# Editing a minibinder against an immunity protein 63 domain

The starting design is a 91-residue minibinder that rests its strands and third helix against an immunity protein 63 domain-containing protein from Streptomycetaceae. All structures and binding outcomes here are computed, with no measurements behind them.

Target: MTDEERAATRGYLEDEMVRLGRLAGIAPGRLPGFTPRDGAYPFIEVGADGELRYLAYERGRKVLERVTHDPEDVLYWAFQDATFEAAGVWARSRPQDGEPFRVTLWRRQFALLHTLRPAWARRRRADLIASFRDPDDVRLVPELPPTAPPRS

Starting design: MTKEELLKLKDKLIEEYNKKKKEEGKDPDPEEVKEIIEKVAEKAGYIVGAKKFEGGMTAYLKPKNKDANEDVVDIIFDIIDEYKGEYIEVQ

In silico complex, binder last:
Amino acid sequence: MTDEERAATRGYLEDEMVRLGRLAGIAPGRLPGFTPRDGAYPFIEVGADGELRYLAYERGRKVLERVTHDPEDVLYWAFQDATFEAAGVWARSRPQDGEPFRVTLWRRQFALLHTLRPAWARRRRADLIASFRDPDDVRLVPELPPTAPPRS
Amino acid sequence: MTKEELLKLKDKLIEEYNKKKKEEGKDPDPEEVKEIIEKVAEKAGYIVGAKKFEGGMTAYLKPKNKDANEDVVDIIFDIIDEYKGEYIEVQ
């Protein structure tokens, strides 16, 4: 991959993050950049080999690494993180009686991801369910937003 | 450390921290909660990074070796739930 091809890939990712962020009400500063930021803040690396790396470091230690050749995976990871944070802020301001905080958060995150790409909401919910060690916890996971009715 | 020892450590750290914050009349500080998570995770054999945001944190855990105690993941969820944080990823 040439320097020009890497720059074009960064430009594509940057432009898409700005565009999708606007749709979700997420400022560019809340999305990953292309240079390291300590404190476990993810950033993106476009390798000469064409690999895209989603990385985070804490005190010089690599605590997150996801690797792909597909820019759509990088965008998903970026917006999974950004919608999680936005949903957390939203849920803190709207506590629900008898509902755990994380359930309120997940419901909001699914709605935000669905607005961007319905497939991302499905992917996030599936990933979340797969992460539970106790199968009884699956019952806490909200349903996805309803599918839009067919056009008349 | 065993699951039981990790639970005792977590309970002790949370109890001490909550008492401190009650005496100060202050809300929990995400940086201080991150330190509690780091202490428990390090004792279980993990390297920890925790990204803070308004209203919570995301913790990333990487085992130092094969002997790292995976039971700590559930314990860290309990800490995060206590302080309205939310996300743990094990790497």

The binder's first strand runs past target A40, Y41 and P42 to the helix bearing F84 and E85. Its second strand meets target V63 and L64, its third reaches F84 and R124, and acids on its third helix pair with target R102 and R133. Each mutant is compared with the reference, the best design so far, and its edits are kept only where stated.

## 1. I47T, D74E, D81E

With I47T, D74E and D81E, computed binding is essentially unchanged. Binder T47 still lies against target R61. Both lengthened acids lose their salt bridges, to target R133 and R102, although E74 hydrogen-bonds to the backbone of target D134. These ion pairs may therefore contribute little.

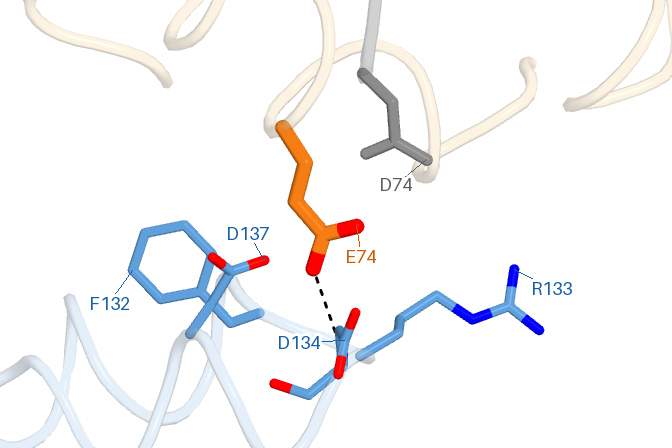
D74E beside target F132, R133, D134 and D137, with the old side chain gray, the new one orange and target residues blue. Only one of the repeated predictions is pictured each time, with dashes for its possible hydrogen bonds; the text counts only contacts that most of the models share.

## 2. V48D, E54V, Y60R

The mutant V48D, E54V, Y60R is predicted to bind far more weakly, and cannot be placed reliably on the target. Binder Y60 had covered target V63 and L64, while V48 and E54 made only glancing contact. Putting two charges into the strands may disturb the fold or its docking, but no single edit can be blamed.

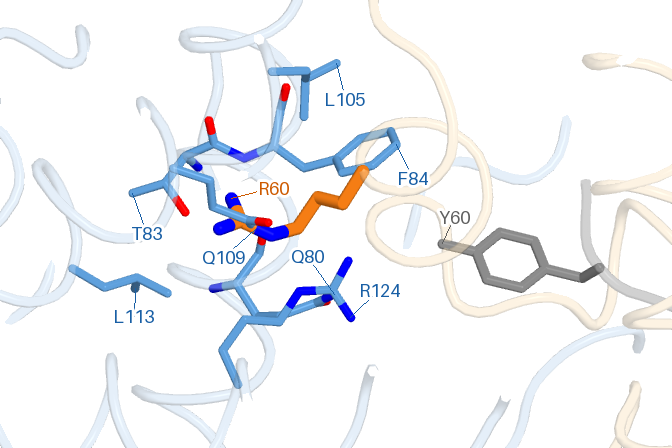
Y60R laid onto the earlier pose, with target Q80, F84, L105 and R124.

## 3. E86R, Y87F

E86R and Y87F leave predicted binding about level. Binder R86 only grazes target R92, and F87 loses the tyrosine's contacts with target F84 and R124. The aromatic ring here appears to have been adding little.

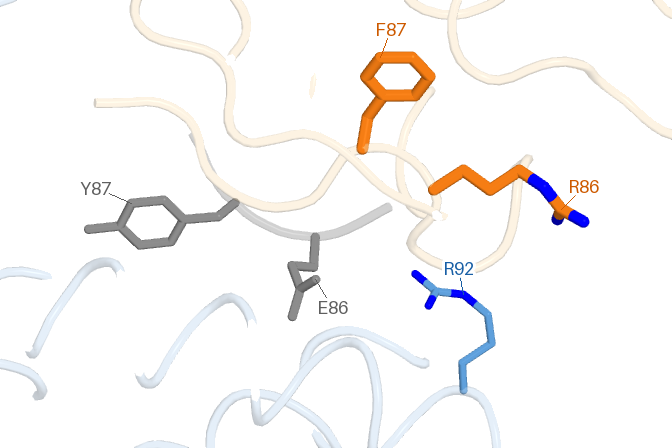
E86R and Y87F near target R92, with the old binder laid onto the new pose.

## 4. G49I, K51Q

Computed binding drops sharply with G49I and K51Q, and the docking becomes uncertain. Binder G49 sat close to target A40, E58 and V63, where isoleucine may not fit. Glutamine also lacks the charge that paired binder K51 with target E85. Either edit could be responsible.

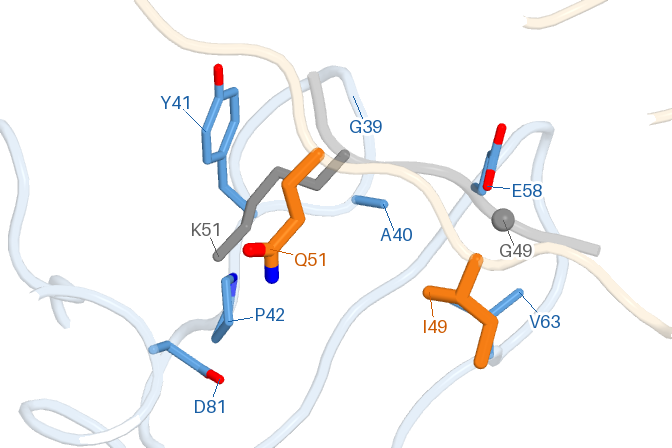
G49I and K51Q with target A40, Y41, P42, E58 and V63.

## 5. E54T, F77Y, K84P

E54T, F77Y and K84P make no clear difference to computed binding. Binder T54 settles against target V89, and the backbone of binder G85 bonds to target R92. These gains may offset the loss of binder K84's contact with target F101 and F77's light touch on target R102.

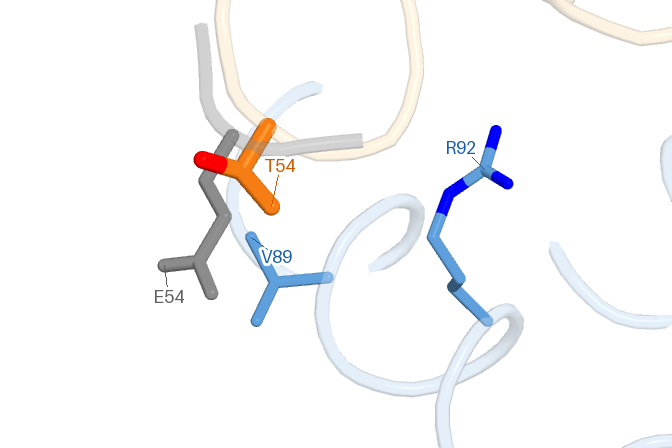
E54T beside target V89 and R92.

## 6. Y60K, Q91R

Carrying Y60K and Q91R, the binder is predicted to bind about as tightly as the reference. Its K60 keeps contact with target L64 and forms a salt bridge with target D81, while R91 largely withdraws from L64. Position 60 can thus accept a positive charge, at least in this combination.

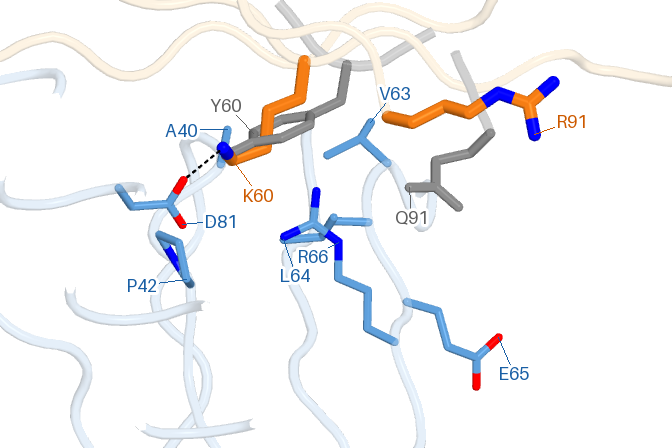
Y60K and Q91R with target V63, L64, R66 and D81.

## 7. G49N, A50Y

G49N with A50Y sends computed binding steeply down, leaving no trustworthy model of the complex. Both small binder residues had lain near target A40 and E58. Larger side chains plausibly keep the first strand from approaching this surface.

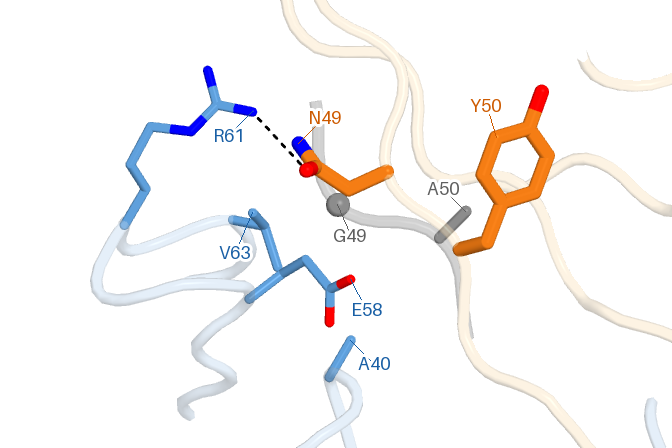
G49N and A50Y with target A40, E58, R61 and V63.

## 8. A59I, Y87V

The A59I, Y87V mutant is predicted to bind more tightly and becomes the reference. Binder V87 keeps target F84 and trades R124 for F101 and L105, a hydrophobic patch that may suit a compact branched side chain. Binder D74 gains a hydrogen bond to the backbone of target D134. I59 makes no lasting target contact but could help within the fold, so the credit cannot be divided.

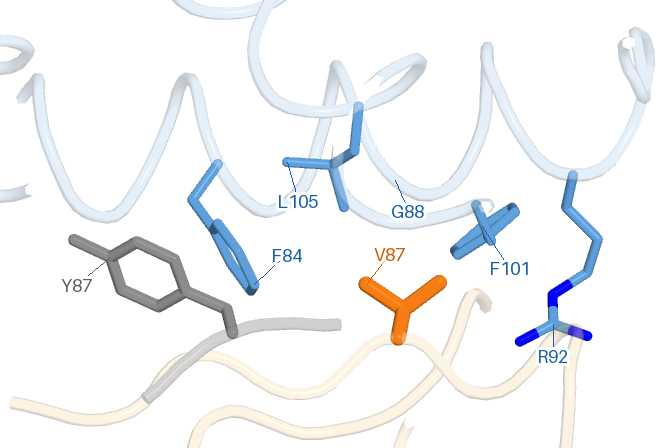
Y87V among target F84, F101 and L105, with the old binder laid onto the new pose.

## 9. A50M, D81Q

Computed binding holds steady with A50M and D81Q. Binder M50 preserves the backbone hydrogen bond to target E58, so this position tolerates some bulk. Binder Q81 gives up the salt bridge to target R102, which again seems dispensable.

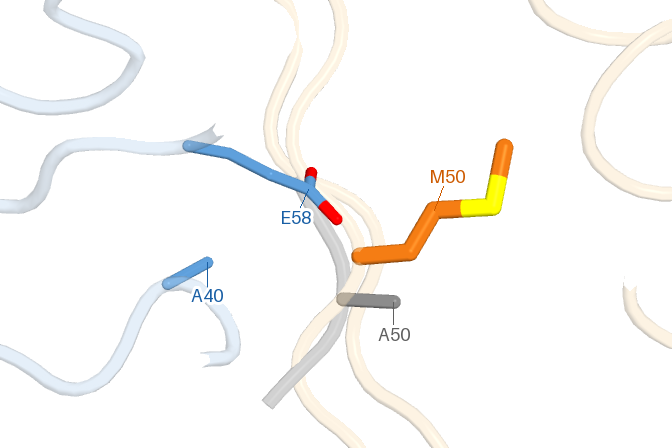
A50M beside target A40 and E58.

## 10. Y60I, K62H

With Y60I and K62H, the binder is predicted to bind more weakly. Its I60 still touches target L64, but loses target A40 and the tyrosine's hydrogen bond to target D81. Binder H62 keeps target V63 and loses target K62. Unlike tyrosine or lysine, isoleucine offers target D81 no polar partner, which may explain part of the decline.

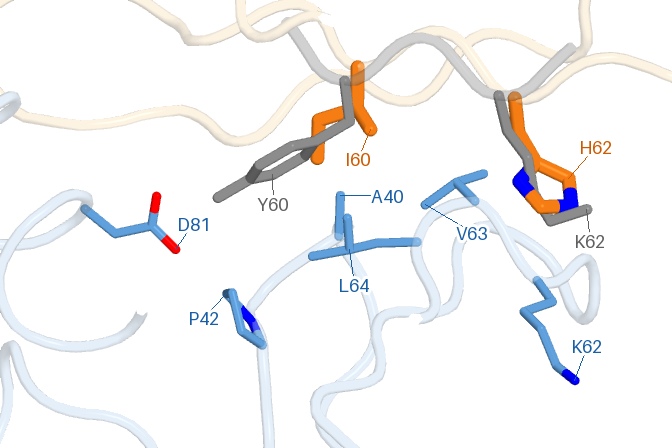
Y60I and K62H with target A40, K62, V63, L64 and D81.

## 11. I47L, F53L, E89D

Computed binding goes up with I47L, F53L and E89D, and all three pass into the reference. The leucines retain their predecessors' contacts, L47 with target R61 and L53 with target F84 and E85. The shorter binder D89 keeps its bonds to target Q80 and R124 and also meets F84. Binder K51 switches its salt bridge from target E85 to D81, and binder E54 pairs with target R30. Although other salt bridges disappear, the smaller side chains may let the sheet sit closer.

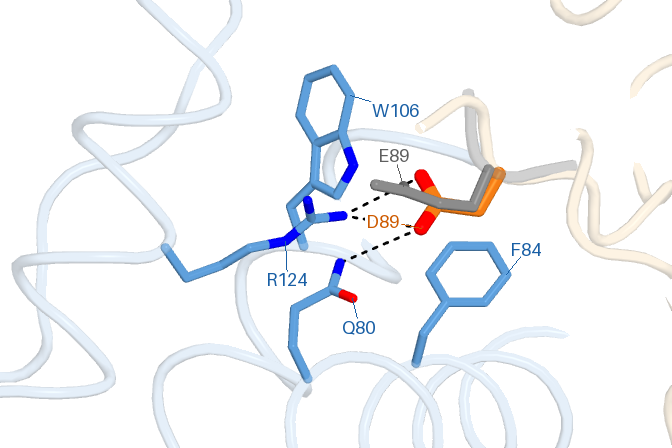
E89D with target Q80, F84, W106 and R124.

## 12. E70K, E86P

E70K and E86P raise computed binding, and this mutant becomes the reference. The contacts do not explain the gain: binder K70 loses the salt bridge to target R133, and P86 gives up light contact with target R92 and F101. Proline may stiffen the loop leading into the third strand.

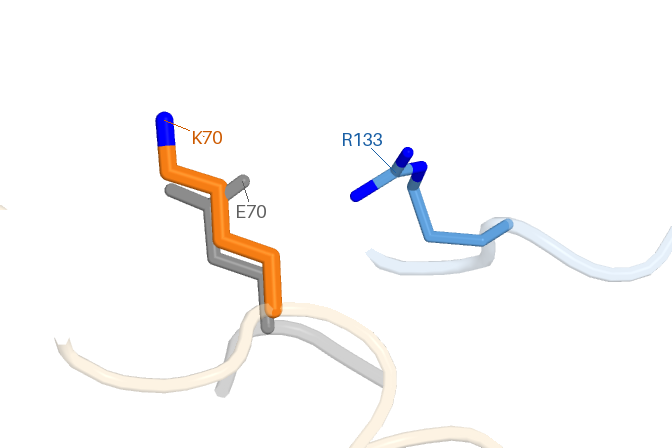
E70K beside target R133.

## 13. K51F, K52M

The pair K51F and K52M is predicted to bind much more weakly. Binder F51 still covers target A40, Y41 and P42, and M52 retains the backbone bond to Y41. The salt bridge to target D81 is gone, however, suggesting that hydrophobic contact cannot replace the lysine's charge at position 51. A contribution from K52M cannot be excluded.

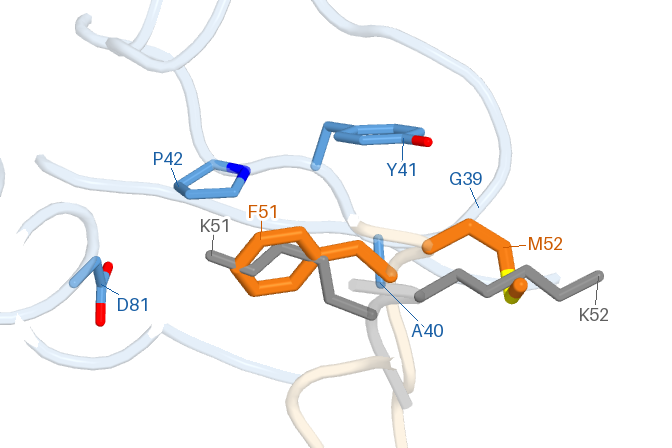
K51F and K52M with target A40, Y41, P42 and D81.

## 14. G49A, I88D

Computed binding falls a long way with G49A and I88D, and no dependable pose emerges. Alanine adds a methyl group near target E58 and V63. Binder I88 only brushed target F84, so an aspartate there may act by destabilizing the binder's own sheet.

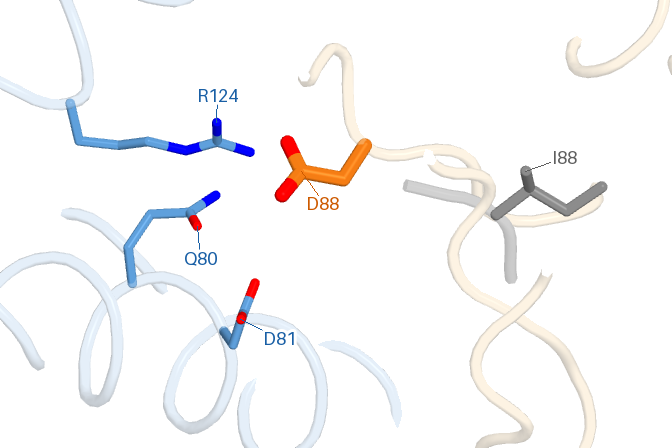
I88D laid onto the earlier pose, with target Q80, D81 and R124.

## 15. G49A, L53F

When G49A accompanies L53F, computed binding goes down. Binder A49 presses against target E58 and V63, F53 loses target F84, and binder E54 loses its bonds to target R30 and E85. Added bulk may shift the first strand. Since this complex still docks, I88D probably contributed to the larger loss in mutant 14.

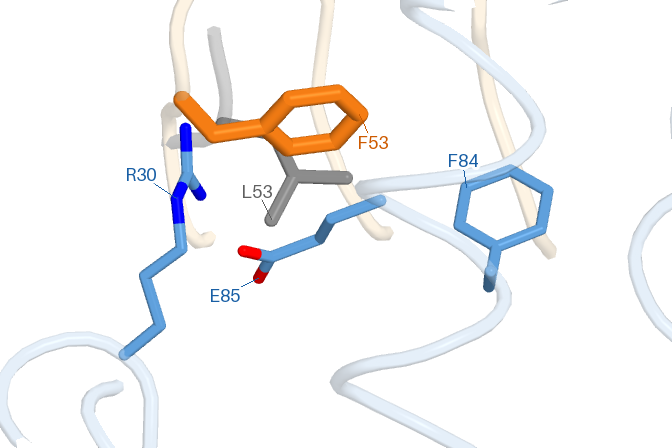
L53F with target R30, F84 and E85.

## What the target favors

The best design is mutant 12, which carries I47L, F53L, A59I, E70K, E86P, Y87V and E89D. It is predicted to bind far more tightly than the starting design, with a confidently modelled interface.

Final design: MTKEELLKLKDKLIEEYNKKKKEEGKDPDPEEVKEIIEKVAEKAGYLVGAKKLEGGMTIYLKPKNKDANKDVVDIIFDIIDEYKGPVIDVQ

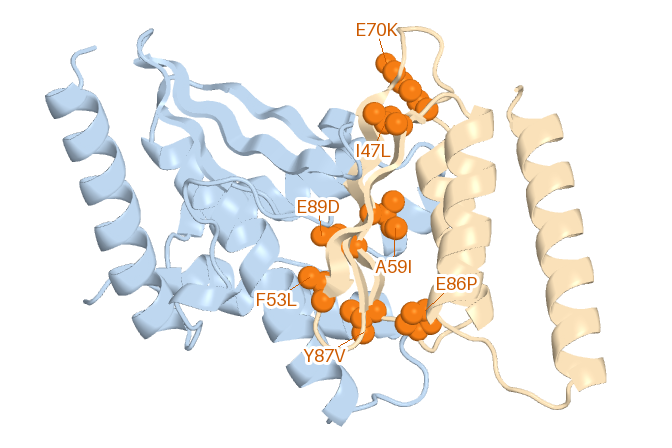
The final complex, with the target pale blue, the binder pale orange and side chains that differ from the start as orange spheres.

The predictions favor a closely fitting first strand, with glycine at binder position 49, lysine at 51 to span target A40 to P42 and reach D81, and backbone bonds from 50 and 52 to target E58 and Y41. Around target F84, they favor compact side chains: leucine at 53, valine at 87, and aspartate at 89, which also engages target Q80 and R124. Binder position 60 appears to need both contact with target L64 and a polar tip for target D81. The third helix covers target F132 through V73, D74 and F77, while its salt bridges to target R102 and R133 look expendable.

The predictions argue against enlarging G49, removing the charge of K51, or placing aspartate at binder positions 48 and 88. Each of these edits came with others, so the individual effects remain inferences.